# Exploring an antibody interface with a DinB family protein

A glutamate projecting from a helix lay at the centre of this site, surrounded by nonpolar antibody side chains and hydrogen-bonded to the CDR-H3 backbone. The target was a bacterial DinB family protein, and the binder an antibody Fv. All structures and effects on binding described here were computed, not measured.

Target sequence: MFASSGLLDIHQRSHLSLQKLVDHCAGFSQEELSREIDGFGYPSIRHQLHHVIGAEHYWLGVLQGEMLVDEDPADMADIDALRAYRKRVVAKTVEYLQTADETELNTRRKVTAWGPREIELVPAHVILRTQTHIFQHQGQVAAMCRLLGRPISPGLDFPLT

Starting design: VH: EVQLVESGGSVVQPGRALRLSCAASGITISDYFMYWVRQAPGKGLEWLGVIGYRNGNTYYADSVKGRFTISRDNSKNTLYLQMNSLRIEDTAVYYCAKLPSYLRPGEGGTAVWGQGTTVTVSS VL: QSVLTQPRSVSGSPGQSVTISCTGTSSEVDRLLPISWYQQHPGKAPKFMIYDDSKRASGVPDRFSGSKSGNTASLIISGLQAEDEADYYCSSLMLDGVTVFGGGTQLTVL

Backbone model:
Amino acid sequence: MFASSGLLDIHQRSHLSLQKLVDHCAGFSQEELSREIDGFGYPSIRHQLHHVIGAEHYWLGVLQGEMLVDEDPADMADIDALRAYRKRVVAKTVEYLQTADETELNTRRKVTAWGPREIELVPAHVILRTQTHIFQHQGQVAAMCRLLGRPISPGLDFPLT
Amino acid sequence: EVQLVESGGSVVQPGRALRLSCAASGITISDYFMYWVRQAPGKGLEWLGVIGYRNGNTYYADSVKGRFTISRDNSKNTLYLQMNSLRIEDTAVYYCAKLPSYLRPGEGGTAVWGQGTTVTVSS
Amino acid sequence: QSVLTQPRSVSGSPGQSVTISCTGTSSEVDRLLPISWYQQHPGKAPKFMIYDDSKRASGVPDRFSGSKSGNTASLIISGLQAEDEADYYCSSLMLDGVTVFGGGTQLTVL
């Protein structure tokens, strides 16, 4: 059983961590942000950040019963566009959680996932997945930053303070 | 035309209760996050809380949590603020509002405010 | 005491530009959620001016603009007119789910 206040705290702390990464990435040129590096499924920093933000947006759409086709990756050419996109998605998640019914959050229900398929899930697990997904991709972006010659300093783990 | 009209403001003694109403027209309030905001004399705007669209769940500012309750009657398209254990510092103009919100697409660009209703808490 | 800090007052002469700032009171990045701006004349309800940091609400003249840089949002009023004399409030949703208003800025047109 997950309280909505607990999910809000997890969401806040995860995005404080992501903000540190986004701020570090602002030090790259636009060419460096778009530079493709072999061995990554999302092959540039820009693609990685857009994907992380876009996945949270997508799963909110699933919970709301909406198939969201959101921001064109071409419109996310610079770090300021990615910041703006992240802000809007973060605001959506906060609004979802602030008035969420705790029984609904913790009750398995049917949703329509990408495509025509119905799956059963627990909304609290969806929120948690979008946040753990941030940390999965932060590790990939940290490696990309190192390969491009501007490694990020430690401190991307889930904040304790 | 979208209109929000607050009513029920009066002069009351500390410790008493008061219920404010917000009658809405041109907007179906159950389709939106709806808000209460107050403004003490000579002071700024203070957000009090929100009622979620459809589900009717509420979230409050710490200053009023446990004393104030937001509710709505969808059949009357009316929002309520129940204020219990009123204090002198609750003296203010009270507004109901639809404020910018992001969960539903396209809601970030609109806001509607009522004219306000005055509550005075005085012994 | 608001989490969003605005100057208590600003002033300008007709035709000039003024800037009203709105700064998060901590260096925390949670102050980066979208900013709205409201205008309030005495005795009146607030009027919606700017949303999403920089987008004008319907019917708001082009001389009102918004921007945000770092932890500071700005409302810029160019070509200042007498009717712009009012109080101005910024507002933001916070990461903990509350909405805050700045303390308000009284604009005087000299």

HC and LC mark the antibody's heavy and light chains, each numbered sequentially.

## 1. HC Y102Q with LC L32F and D53I

HC Y102 rested against target A91 and E95, its backbone hydrogen-bonded to the latter. LC L32 touched target Q19, and LC D53 formed a salt bridge with target K87. The variant ranked far worse than the start and had no reliable pose. Losing the aromatic packing or the charge pair may have contributed.

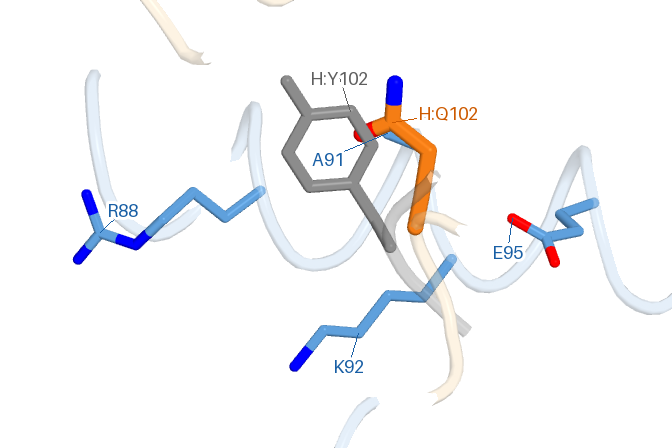
HC Y102Q is shown with the old side chain gray, the new one orange, and target R88, A91, K92 and E95 blue. Here and below, any dashes link polar atoms that lie close in one sampled model; some don't hold up in repeat predictions, and the text doesn't count them.

## 2. HC G52E and P100I with LC D53G

HC G52 and P100 grazed target T99 and E95, respectively, while LC D53 paired with target K87. Predicted binding was sharply reduced, and the pose was uncertain. Crowding at the former glycine, an altered loop or the missing salt bridge could each be responsible.

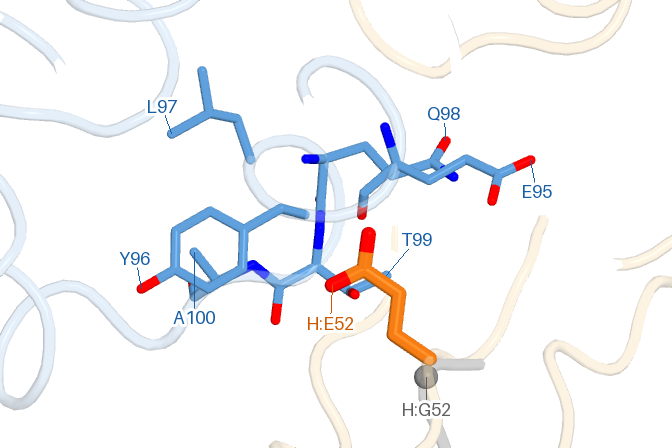
HC G52E is overlaid on the earlier pose beside target E95 through A100.

## 3. LC T99Y

LC T99, in CDR-L3, had no stable target contact. Predicted binding was essentially unchanged, and the change was not kept. Although HC L103 gained a backbone hydrogen bond to target K92, the tyrosine only brushed target E95, probably too lightly to matter.

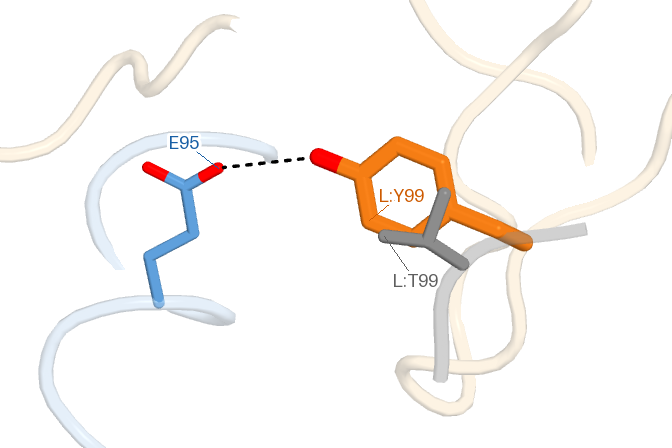
LC T99Y is shown near target E95.

## 4. HC Y59F with LC L32S and L33M

HC Y59 lay against target Q98, LC L32 against target Q19, and LC L33 against target V90 and A91. The variant ranked about level and was set aside. Phenylalanine and methionine preserved the packing, suggesting that similar nonpolar groups could serve, while serine just reached target K87.

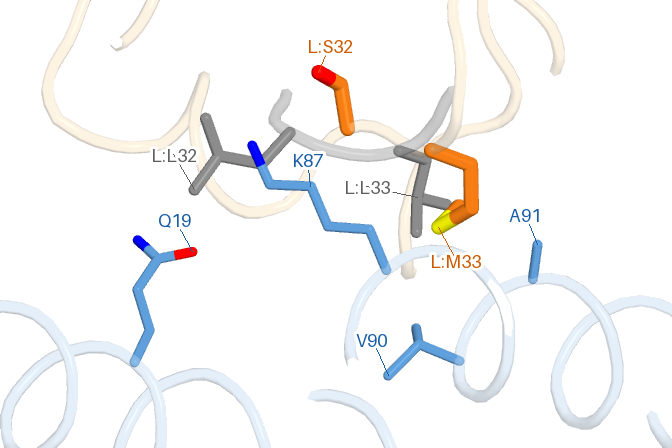
LC L33M and L32S appear with target Q19, K87, V90 and A91.

## 5. HC Y59S with LC V29Q and G97T

HC Y59 contacted target Q98, LC V29 skimmed target Q19, and LC G97 skimmed target V94 and Q98. The predicted effect was strongly negative, with no dependable pose. Serine lacked the ring that phenylalanine had preserved, but either LC change might also have distorted its loop.

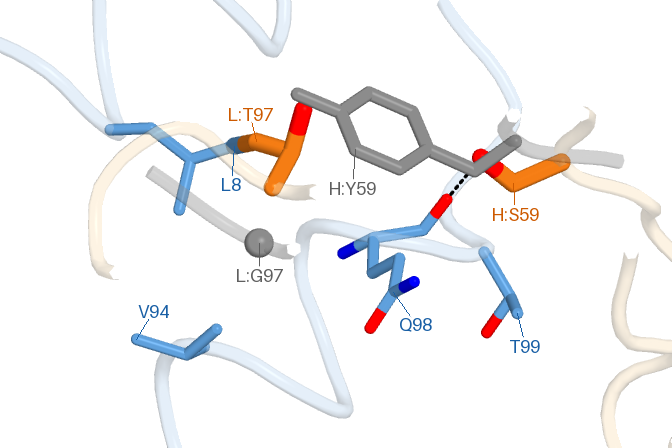
LC G97T and HC Y59S appear with target L8, V94, Q98 and T99.

## 6. LC L33D

LC L33, in CDR-L1, covered target V90 and A91. This variant ranked far worse and could not be placed reliably. Since methionine had been tolerated, the likely problem was a short, charged side chain facing a nonpolar patch with nothing to compensate for lost water.

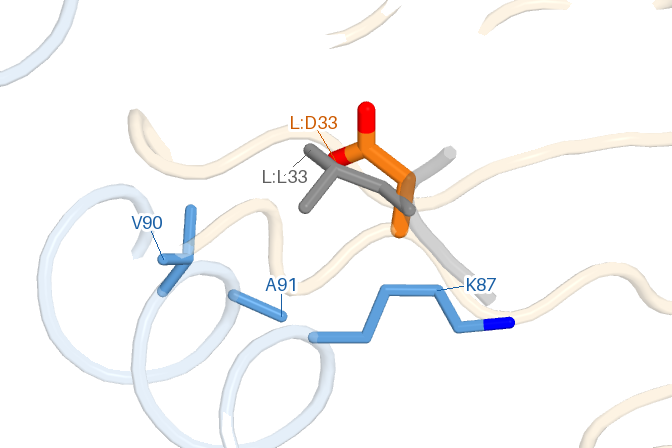
LC L33D is overlaid on the earlier pose near target K87, V90 and A91.

## 7. HC S101N and L103I with LC L93P

HC S101 grazed target E95, HC L103 nestled among target Q64, K92, E95 and Y96, and LC L93 met target A91, V94 and E95. Predicted binding was greatly reduced, leaving the pose unresolved. Isoleucine's branching or proline's backbone restriction may have disturbed these central contacts.

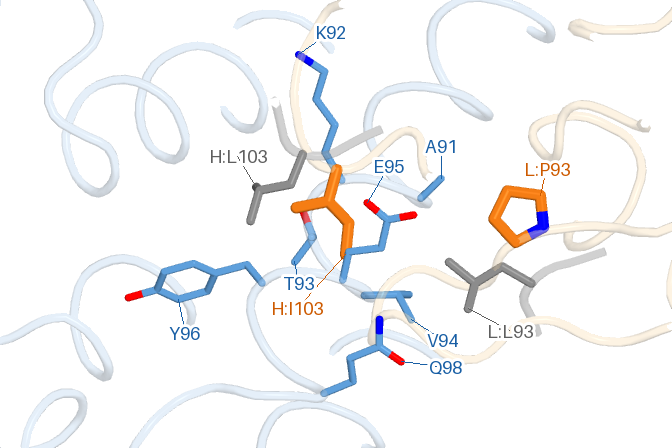
HC L103I and LC L93P are overlaid on the earlier pose beside target A91 through Y96 and Q98.

## 8. LC D96M

LC D96, in CDR-L3, made only glancing contact with target L8. The predicted effect was strongly negative. Methionine packed against that leucine, and HC contacts shifted, gaining hydrogen bonds but losing some packing on target K92, E95 and T99. These mixed shifts did not clearly explain so large a drop.

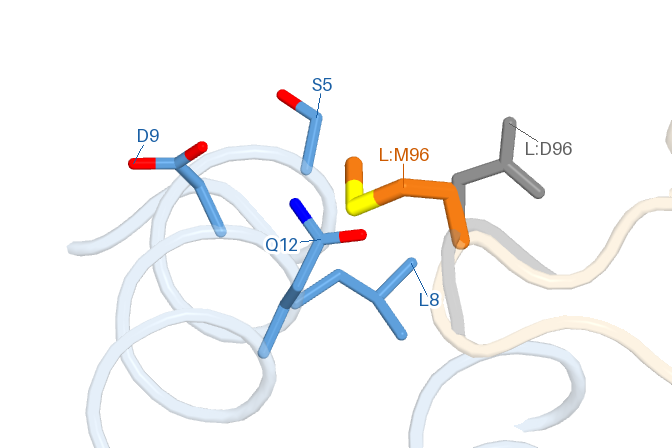
LC D96M appears with target S5, L8, D9 and Q12.

## 9. HC N57D and S101T with LC L33R

HC N57 hydrogen-bonded to the backbone of target T99, HC S101 brushed target E95, and LC L33 covered target V90 and A91. The combination ranked far worse and gave no trustworthy pose. Possible causes included losing asparagine's hydrogen-bond donor and again putting charge on the nonpolar patch.

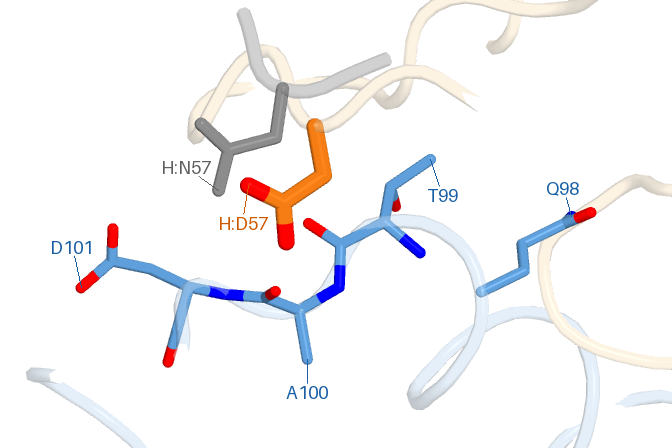
HC N57D is overlaid on the earlier pose near target Q98 through D101.

## 10. LC D96A

Alanine replaced the aspartate that skimmed target L8. Predicted binding was much reduced, and no reliable pose emerged. With both small and large nonpolar replacements faring poorly, aspartate may have supported loop shape or charge balance, which its contacts did not reveal.

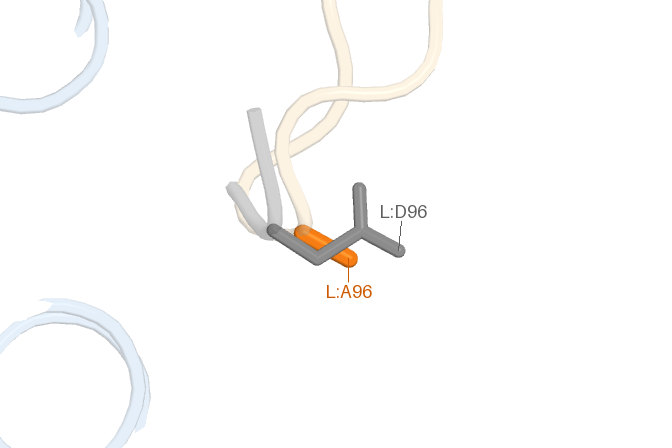
LC D96A is shown with no target residue close enough to draw.

## 11. HC L103H

HC L103, in CDR-H3, fitted among target Q64, K92, E95 and Y96. The variant ranked worse. Histidine kept the backbone hydrogen bond to target E95 but lost the packing, and CDR-H2 contacts rearranged. A flat, polar ring apparently suited this spot less well than leucine.

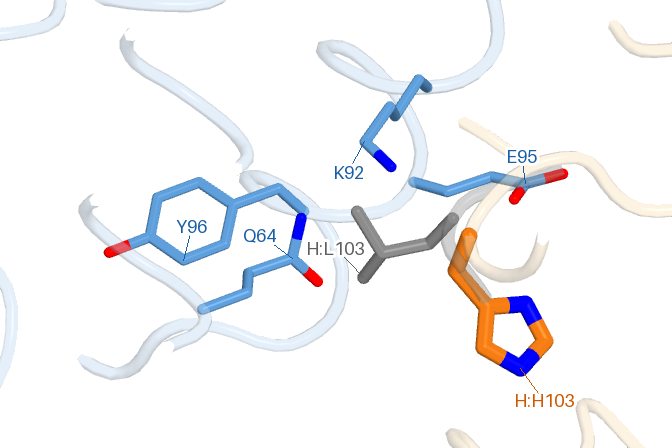
HC L103H appears with target Q64, K92, E95 and Y96.

## 12. HC G109K

HC G109, also in CDR-H3, had no persistent target contact. Predicted binding was improved, and this variant replaced the start as the working design. Lysine formed a salt bridge with target E71, LC K55 paired with target D72, and HC P105 settled against target L68 and V69. The long, positive side chain probably helped engage this acidic stretch.

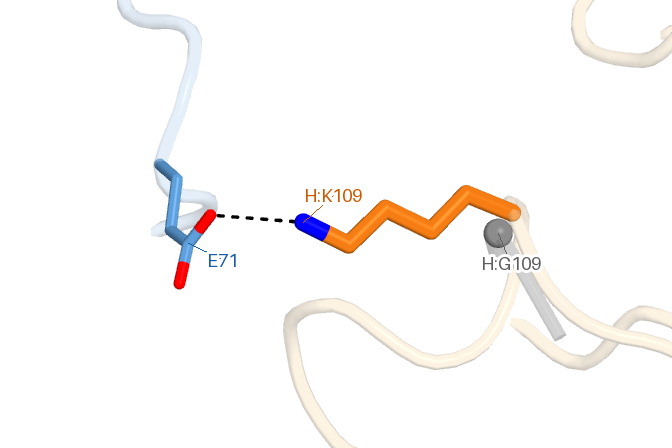
HC G109K is shown with target E71.

## 13. HC N57S with LC D30N and L32R

HC N57 bonded to the backbone of target T99, while LC D30 and L32 lightly touched target Q19 and K87, respectively. The variant ranked far worse than the new working design, with an uncertain pose. Serine may have been too short for that bond, or added positive charge may have repelled target K87.

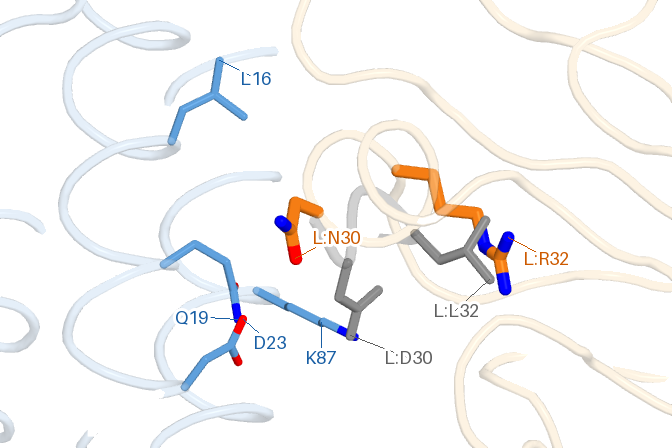
LC L32R and D30N appear with target L16, Q19, D23 and K87.

## 14. LC L93G

LC L93, in CDR-L3, pressed against target A91, V94 and E95. Removing its side chain had a large negative predicted effect. Glycine made no lasting contact, and HC N57 slipped from target T99 to A100. Leucine's bulk likely helped seat the helix.

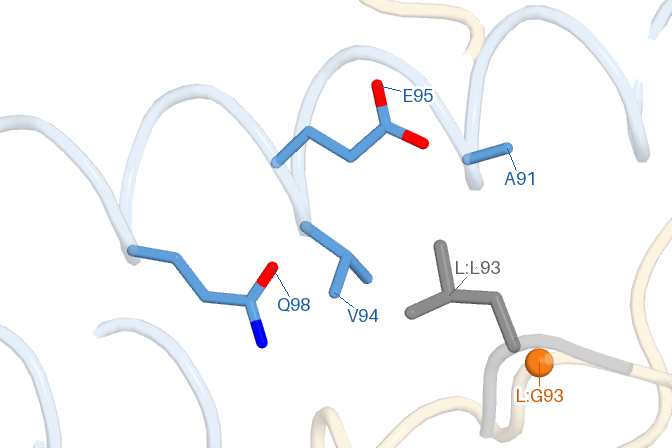
LC L93G appears with target A91, V94, E95 and Q98.

## 15. HC F33H

HC F33, in CDR-H1, leaned on target E95. Predicted binding was about unchanged, so the working design stood. Histidine hydrogen-bonded to target Q98 and the backbone of target E95, and touched target T99. Contacts lost by HC Y102 and L103 may have offset these gains.

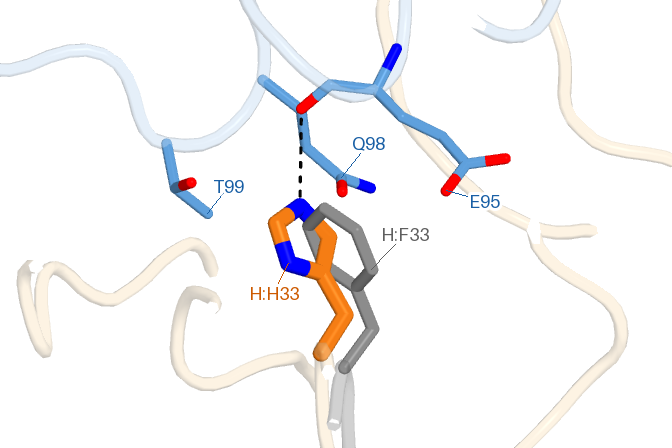
HC F33H is shown with target E95, Q98 and T99.

## 16. HC F33H with LC V98R and T99Y

HC F33 touched target E95, whereas LC V98 and T99, in CDR-L3, had no consistent target contact. The combination ranked better and became the working design. Histidine made the same hydrogen bonds as before, and neither LC residue steadily engaged the target, leaving the gain unexplained. HC F33H and LC T99Y had each been neutral alone, and LC V98R was never isolated, so no single change could be credited.

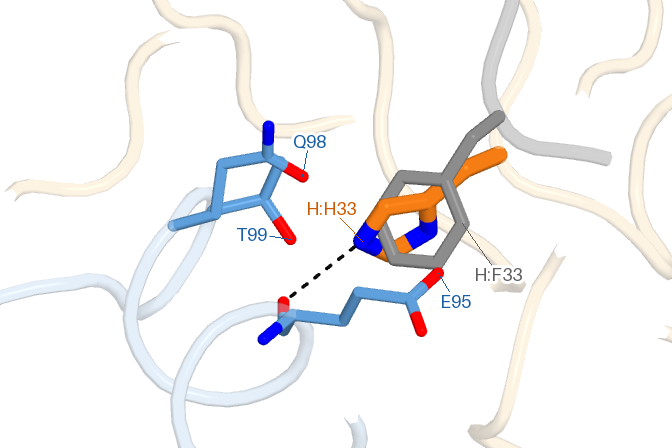
HC F33H in this combination appears with target E95, Q98 and T99.

## 17. HC Y102H with LC D53G and D96R

HC Y102 now lay along target R88, A91 and K92, LC D53 paired with target K87, and LC D96 grazed target L8. The predicted effect was strongly negative, and the pose was unreliable. Removing two acids and adding arginine may have been unfavorable against this partly basic helix, though the smaller ring could also have mattered.

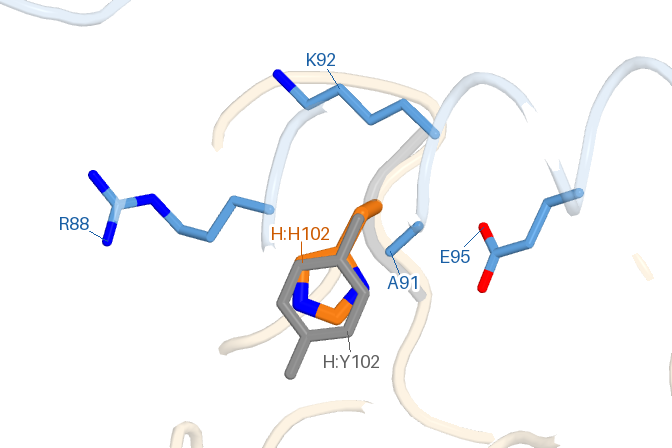
HC Y102H appears with target R88, A91, K92 and E95.

## The resulting design

Variant 16 was the best overall, carrying HC F33H and G109K with LC V98R and T99Y. It ranked far better than the start, with a confidently predicted interface.

Final design: VH: EVQLVESGGSVVQPGRALRLSCAASGITISDYHMYWVRQAPGKGLEWLGVIGYRNGNTYYADSVKGRFTISRDNSKNTLYLQMNSLRIEDTAVYYCAKLPSYLRPGEGKTAVWGQGTTVTVSS VL: QSVLTQPRSVSGSPGQSVTISCTGTSSEVDRLLPISWYQQHPGKAPKFMIYDDSKRASGVPDRFSGSKSGNTASLIISGLQAEDEADYYCSSLMLDGRYVFGGGTQLTVL

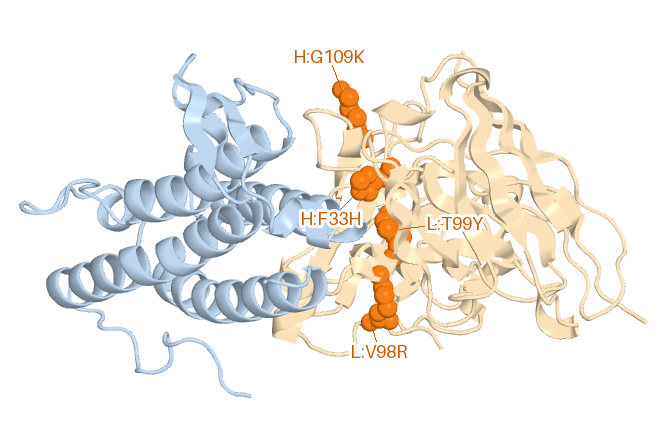
The final complex shows the target in pale blue, the binder in pale orange, and side chains that differ from the start as orange spheres.

## What the predictions favored

The predictions favored close packing on the helix around target E95: an aromatic ring at HC 102, leucines at HC 103 and LC 93, and a nonpolar side chain at LC 33. The backbone of HC Y102 and the small polar HC S101 supplied hydrogen bonds to that glutamate.

Around this core, the preferred design placed HC H33, N57 and an aromatic HC 59 by target Q98 and T99, and LC D53 opposite target K87. Apart from HC 33, these positions, like HC 102, were only changed in groups, so their individual needs remained uncertain. Lysine was favored at HC 109, although its salt bridge with target E71 was not among the final contacts.

The predictions argued against charge at LC 33, glycine at LC 93, histidine at HC 103, and nonpolar replacements for LC D96, however slight its target contact appeared.